Interviewer: The starting design is a nanobody against the N-terminal SAM-like domain of a Geodermatophilus phage integrase.

Target: MTVAAWSEQWLAAQTGIKPSTRYRYGSLLRTHVLPLWGRYRLADVTHAEVAAWVASLRSKASAPSTVRQAHRVFSLLLELAVRDGRIPAIRPPAFPCRG

Nanobody: QVQLVESGGGVVQPGRSLRLSCAASGSTSSIYIMGWYRQAPGKQRELVASIFTRRGGTNYADSVKGRFTISRDNSKNTMYLQMNSLKPEDTAVYYCYAVAIRSGSYSYDDFYAYWGQGTQVTVSS

Structure prediction before any mutation:
Amino acid sequence: MTVAAWSEQWLAAQTGIKPSTRYRYGSLLRTHVLPLWGRYRLADVTHAEVAAWVASLRSKASAPSTVRQAHRVFSLLLELAVRDGRIPAIRPPAFPCRG
Amino acid sequence: QVQLVESGGGVVQPGRSLRLSCAASGSTSSIYIMGWYRQAPGKQRELVASIFTRRGGTNYADSVKGRFTISRDNSKNTMYLQMNSLKPEDTAVYYCYAVAIRSGSYSYDDFYAYWGQGTQVTVSS
């Protein structure tokens, strides 16, 4: 199963969120996540590659809040994939806390 | 800790091809992503293509899909962009970039982006 196919199922499963939040998640997926990850199989995603992807977003001068939101949406869909048993747990390394 | 040198830019007529090269040196085993951005005058820098070094997965901007192909030669630490069917809209400075880890903790602050100097591609009759 690809990230693109899973993202559609994940977004449909977000039944308890406001319509504006669902729209924003769809926008983040379409704009920032799916261009790079969409053809990847879920099982091929690693935490190191996700961290590298976040660094690439920062380097193209995307707004910091946009980078965090894109990463959050991708993390949420991956977490559901782990819980549904579609992939083994993806354990991010310890993330630095920036005050 | 990673140095990137682009080559292969030039002036070509529409419909022709160019092949860009990006040679990486330094801590090349720590690279996770390589790719190309381009910037036309007065425009924002845009992603053209990228490749994950571990799995070889590739991604392309919609404007170049089917025309451009990114590839790597791991033995030479070199990445290529084959640009076919070039259009005037492809005129830009093309930058090689790489994302590499500086330590083994895999914290987000341990990943750094490195950029080449850029190579000019001009497509005009």

How does it sit?

Designer: Every structure and binding outcome here is predicted, not measured. Numbering is sequential along each chain. The binder's CDR1 and CDR3 loops cover the target helix bearing A48, A51 and A52, while CDR2 meets a hydrophobic patch and neighbouring acidic residues. This design is our parent sequence until a candidate improves on it.

Interviewer: In CDR2, R55 forms salt bridges with target D44 and E49; in CDR3, D109 rests against target P96. Does R55G+D109G compromise predicted binding?

Designer: Yes, severely, in the prediction. No reliable pose emerges. Glycine removes both side chains and may also loosen the loops.

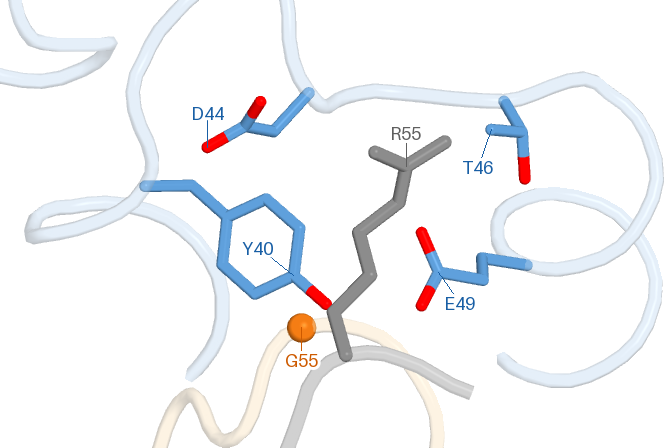
R55G near target D44 and E49, with the old side chain gray, the new residue orange and the target blue. Here and below, any dashes link polar atoms that lie close in one sampled model; a bond that most other predictions lack is treated as absent in the text.

Interviewer: Y32, in CDR1, touches target A48 and A52; F52, in CDR2, meets target L36, W37, Y40 and E49. Would Y32V+F52M be expected to raise or lower binding?

Designer: Lower it sharply, the prediction suggests. The new contacts are uncertain, but losing two aromatic rings could leave both surfaces poorly covered.

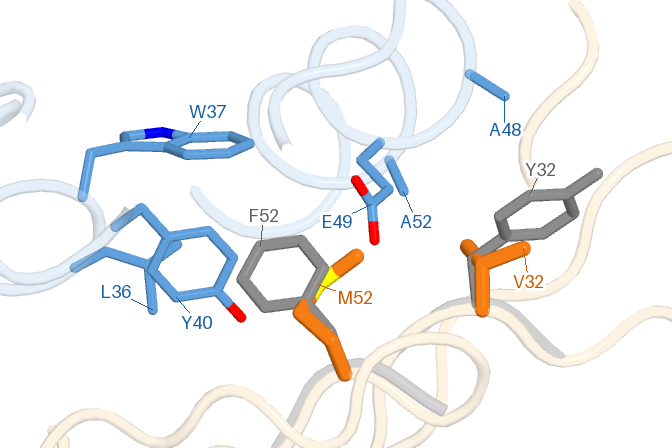
Y32V+F52M laid onto the parent's pose, near target L36, W37, A48 and A52.

Interviewer: If the binder carried Y32L+D109G, changing its contacts with those target alanines and P96, would modelled binding strengthen?

Designer: No, it is predicted to weaken greatly, with no dependable pose. Leucine may fit the helix less well than a flat ring, or glycine may unsettle CDR3.

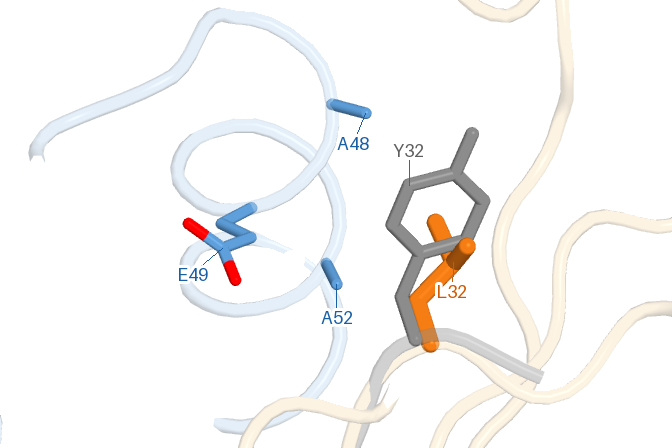
Y32L beside target A48, E49 and A52.

Interviewer: Y108, in CDR3, contacts target A51, V54 and F95 and hydrogen-bonds to H71. With the hydrophobic patch contact also edited, is F52L+Y108R expected to be stickier?

Designer: No, far less sticky in the prediction. Its placement is unclear, though arginine plausibly suits those largely nonpolar surroundings poorly.

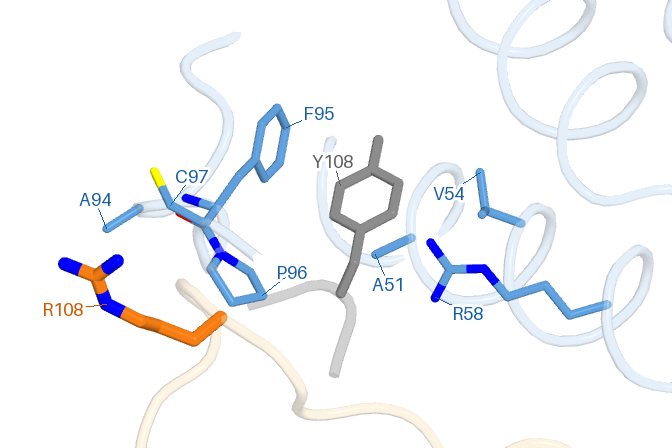
Y108R laid onto the parent's pose, near target A51, V54, R58 and F95.

Interviewer: Also in CDR3, Y106 lies against target A48 and P93, and A113 grazes target S59. Does Y106W+A113R compromise predicted binding?

Designer: Yes, computed binding falls steeply. Both edits add bulk, but without a trustworthy pose, crowding is only a guess.

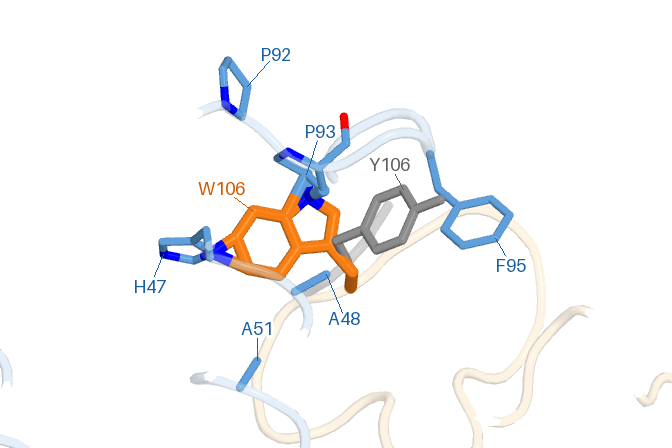
Y106W near target H47, A48 and P93.

Interviewer: S107, in CDR3, has no lasting target contact. Would S107L+D109G, which also removes the side chain beside target P96, be predicted to raise or lower binding?

Designer: It is expected to lower it greatly, leaving the pose unresolved. D109G recurs in weakened candidates, making it suspect, though it never appears alone.

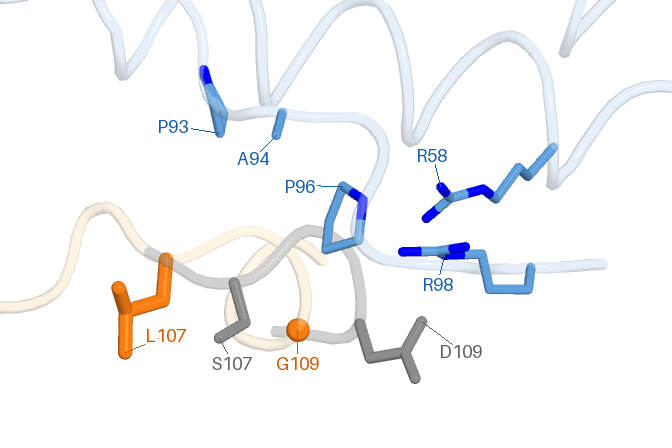
S107L+D109G near target R58, P93 and P96.

Interviewer: V99, in CDR3, sits against target A52 and S56. Would R55G+V99F, which also edits the salt-bridging arginine, be expected to bind more strongly?

Designer: No, predicted binding weakens, though less drastically. The pose is uncertain; lost charge pairing or a ring crowding the helix could be responsible.

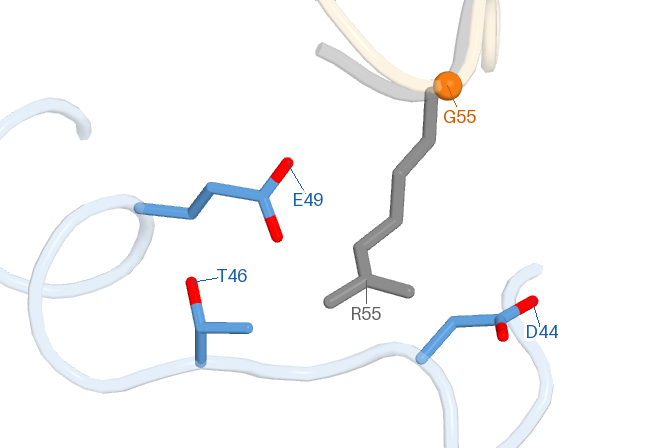
R55G laid onto the parent's pose, near target D44, T46 and E49.

Interviewer: S107K+Y108W replaces the noncontacting serine and the tyrosine bonded to target H71. Is it expected to be stickier?

Designer: No, much less sticky by prediction, with no settled placement. Tryptophan is larger and lacks the hydroxyl, which may matter, as may lysine's added charge.

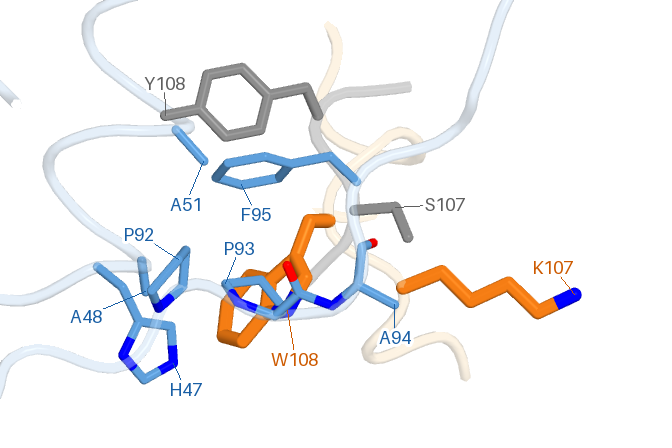
S107K+Y108W laid onto the parent's pose, near target H47, A51, P93 and F95.

Interviewer: Does F52N+Y108L, replacing the rings against target W37 and H71, compromise predicted binding?

Designer: Yes, modelled binding drops heavily. No new contacts can be trusted, but I suspect the smaller side chains cannot reproduce the rings' packing.

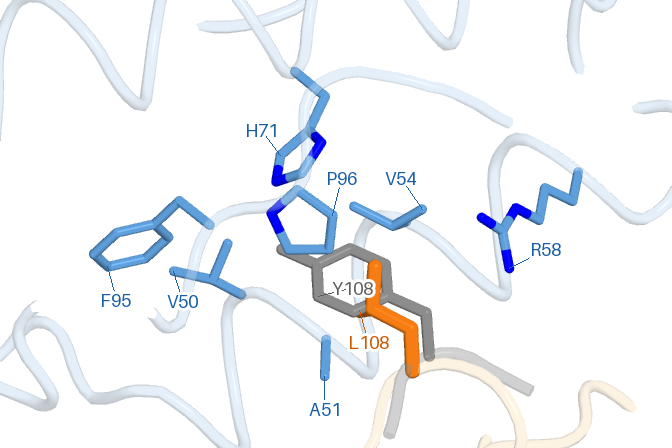
Y108L near target A51, V54, H71 and F95.

Interviewer: Would Y32F+F52L, at the target's alanines and hydrophobic patch respectively, be expected to raise or lower binding?

Designer: It is predicted to lower it, though less than most candidates so far. The pose is unreliable, but keeping both positions hydrophobic seems insufficient.

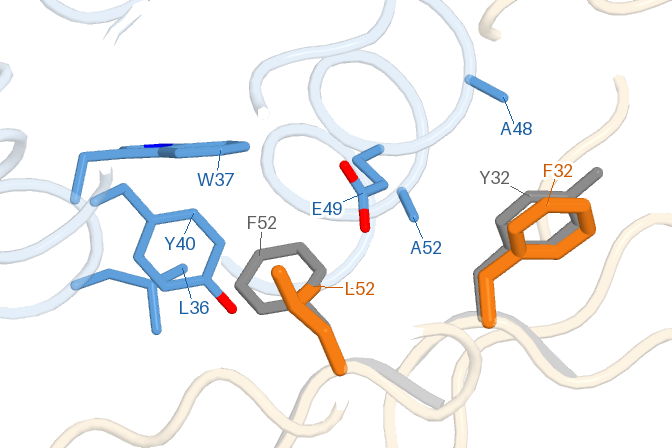
Y32F+F52L laid onto the parent's pose, near target W37, Y40, A48 and A52.

Interviewer: F111, in CDR3, covers target A48, A51 and A52. With the partner of target D44 also changed, would R55S+F111P strengthen computed binding?

Designer: No, it is expected to bind far more weakly, without a clear pose. Serine cannot form salt bridges, and proline may distort the loop.

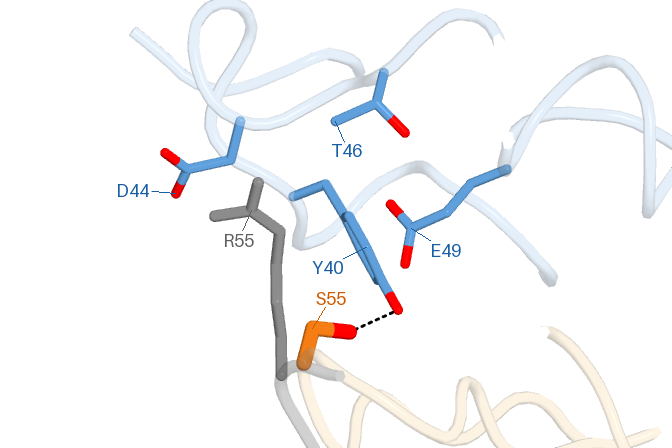
R55S near target Y40, D44 and E49.

Interviewer: F52N+R55I changes CDR2 where it meets the hydrophobic patch and the acids. Is that predicted to be stickier?

Designer: No, it is expected to be far less sticky. The geometry is uncertain, but the chemistry looks mismatched: polar asparagine for a greasy surface, nonpolar isoleucine for a charged one.

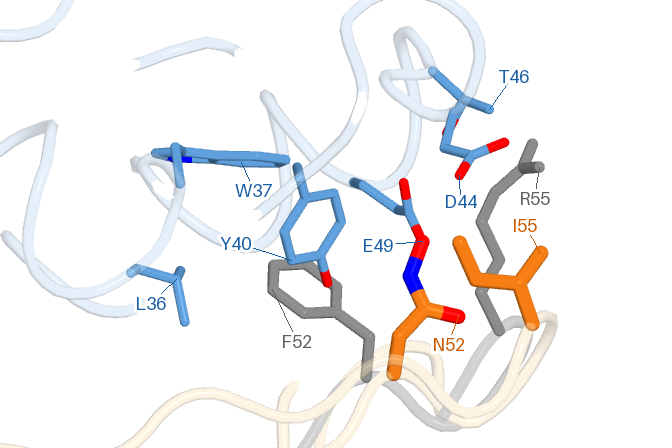
F52N+R55I near target L36, W37, D44 and E49.

Interviewer: S105, in CDR3, makes no stable contact, whereas F52 sits on the target's hydrophobic patch. Does F52I+S105Y compromise modelled binding?

Designer: Yes, the predicted loss is large, and no convincing pose remains. Branched isoleucine may cover the patch poorly, though the added tyrosine could contribute.

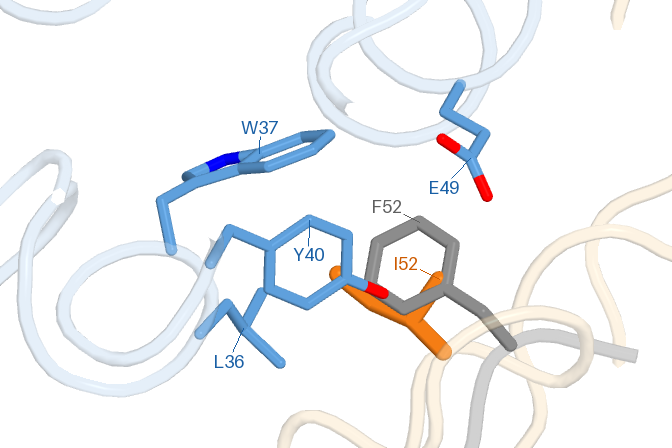
F52I beside target L36, W37, Y40 and E49.

Interviewer: The binder's Y32 and F111 both lie over target A48 and A52. Would Y32L+F111L be expected to raise or lower binding?

Designer: Lower it greatly, the prediction says. The contacts are unresolved, but alanines make a shallow surface that broad rings may cover better than leucines.

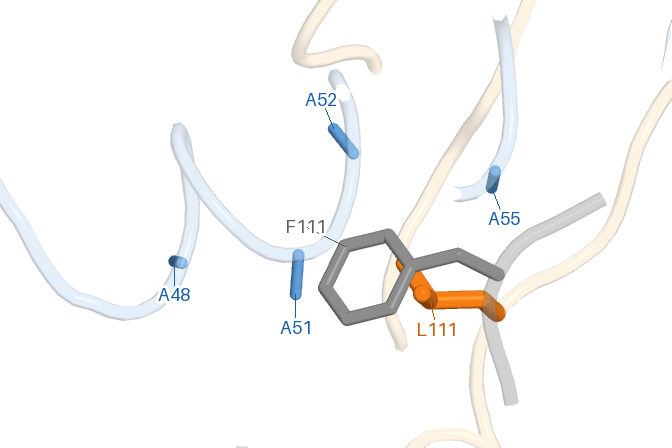
F111L near target A48, A51 and A52.

Interviewer: If the binder carried D109F+F111Y, at its contacts with target P96 and the alanines, would predicted binding strengthen?

Designer: No, computed binding is much weaker and the placement doubtful. Burying a hydroxyl could be costly, as could replacing the aspartate.

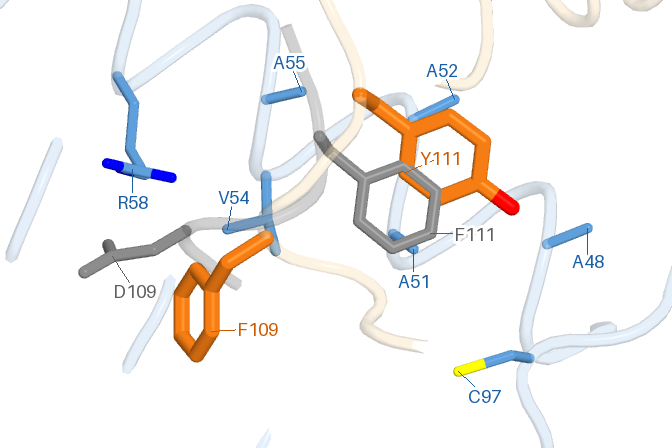
D109F+F111Y near target A48, A51, A52 and R58.

Interviewer: Is R55Y+S107Y expected to be stickier, with tyrosines replacing the acid-paired arginine and the noncontacting serine?

Designer: No, it is predicted to be far less sticky. There is no firm pose to inspect, but tyrosine's bulk probably cannot substitute for a positive charge.

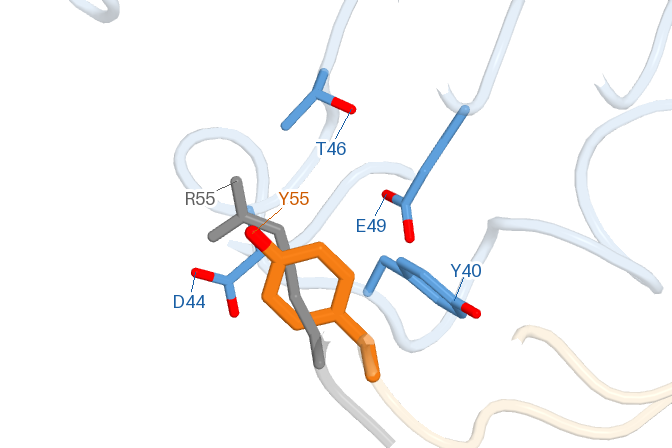
R55Y near target Y40, D44 and E49.

Interviewer: Besides its salt bridges, R55 hydrogen-bonds to the backbone of target D44, while S107 has no regular partner. Does R55K+S107L compromise computed binding?

Designer: No, it is a predicted improvement and becomes the parent sequence. K55 keeps the packing and salt bridge with target D44, but loses the backbone bond and the bridge to E49. The binder's L107 makes no consistent contact. Retaining the charge may preserve the interface, but these contacts don't explain the gain.

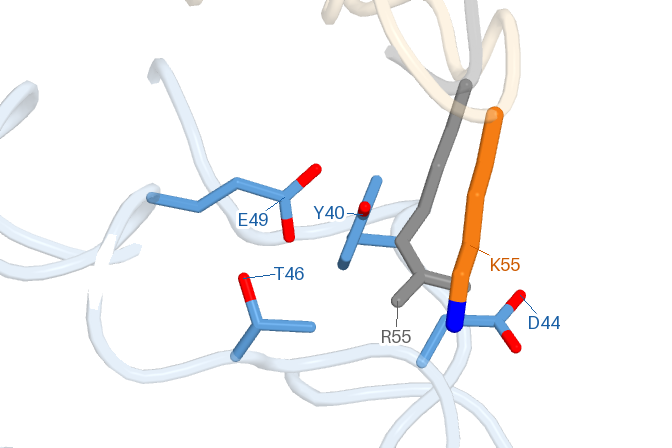
R55K near target Y40, D44 and E49.

Interviewer: In this parent sequence, CDR2's N59 touches target L36 and hydrogen-bonds to the backbone of L34, P35 and L36. Y97, at the base of CDR3, only brushes target L36 and S56. Would N59S+Y97Q be expected to raise or lower binding?

Designer: It is predicted to raise it, so both edits are kept. The binder's S59 still touches target L36 and bonds to the backbone of P35 and L36. Its Q97 hydrogen-bonds to target S56 and S59, and framework Y37 gains a hydrogen bond to target S56. Glutamine's amide plausibly suits those serines, though neither edit is tested alone.

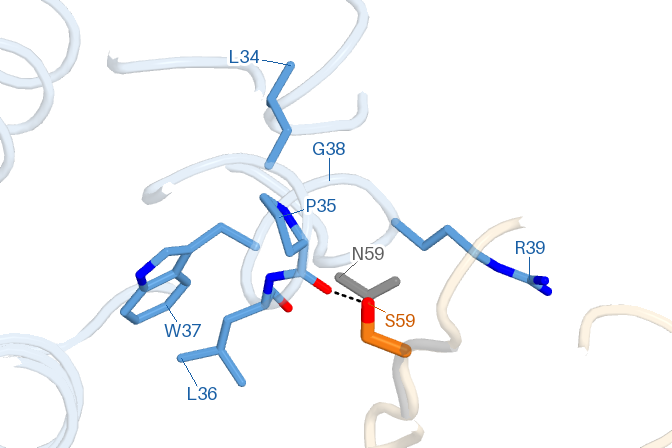
N59S beside target L34, P35 and L36.

Interviewer: Which design comes out best overall?

Designer: The one carrying R55K+N59S+Y97Q+S107L, which has a confidently modelled interface and is predicted to bind far better than the start.

Final sequence: QVQLVESGGGVVQPGRSLRLSCAASGSTSSIYIMGWYRQAPGKQRELVASIFTRKGGTSYADSVKGRFTISRDNSKNTMYLQMNSLKPEDTAVYYCQAVAIRSGSYLYDDFYAYWGQGTQVTVSS

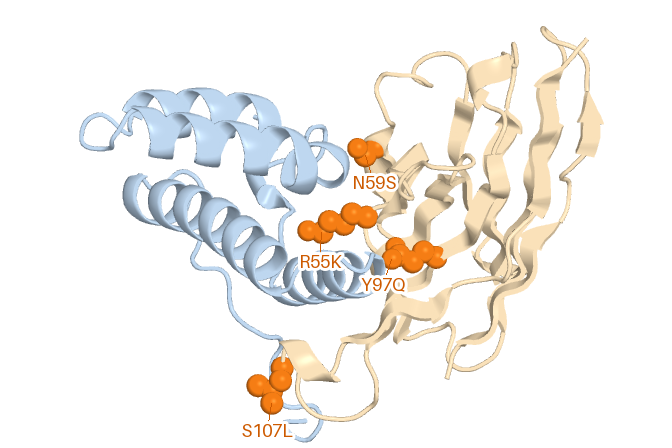
The final complex, with the target pale blue, the binder pale orange and the side chains changed from the start as orange spheres.

Interviewer: What does this target want from a binder?

Designer: The predictions favor aromatic packing flanked by polar contacts. The binder's F52 covers target L36, W37 and Y40. Its Y32, Y106 and F111 gather around target A48, and its Y108 lies along that helix and bonds to target H71.

Around that core, they favor a positive side chain at binder position 55 for target D44, a small hydrogen-bond donor at 59 for the target backbone, and an amide at 97 for the target serines. The binder's D109, which pairs with target R58 in the final model, also looks worth keeping.

They disfavor neutralizing position 55, putting glycine at 109, or replacing the core aromatics, even with similar rings. Because every candidate pairs two edits, these preferences for individual positions remain inferences.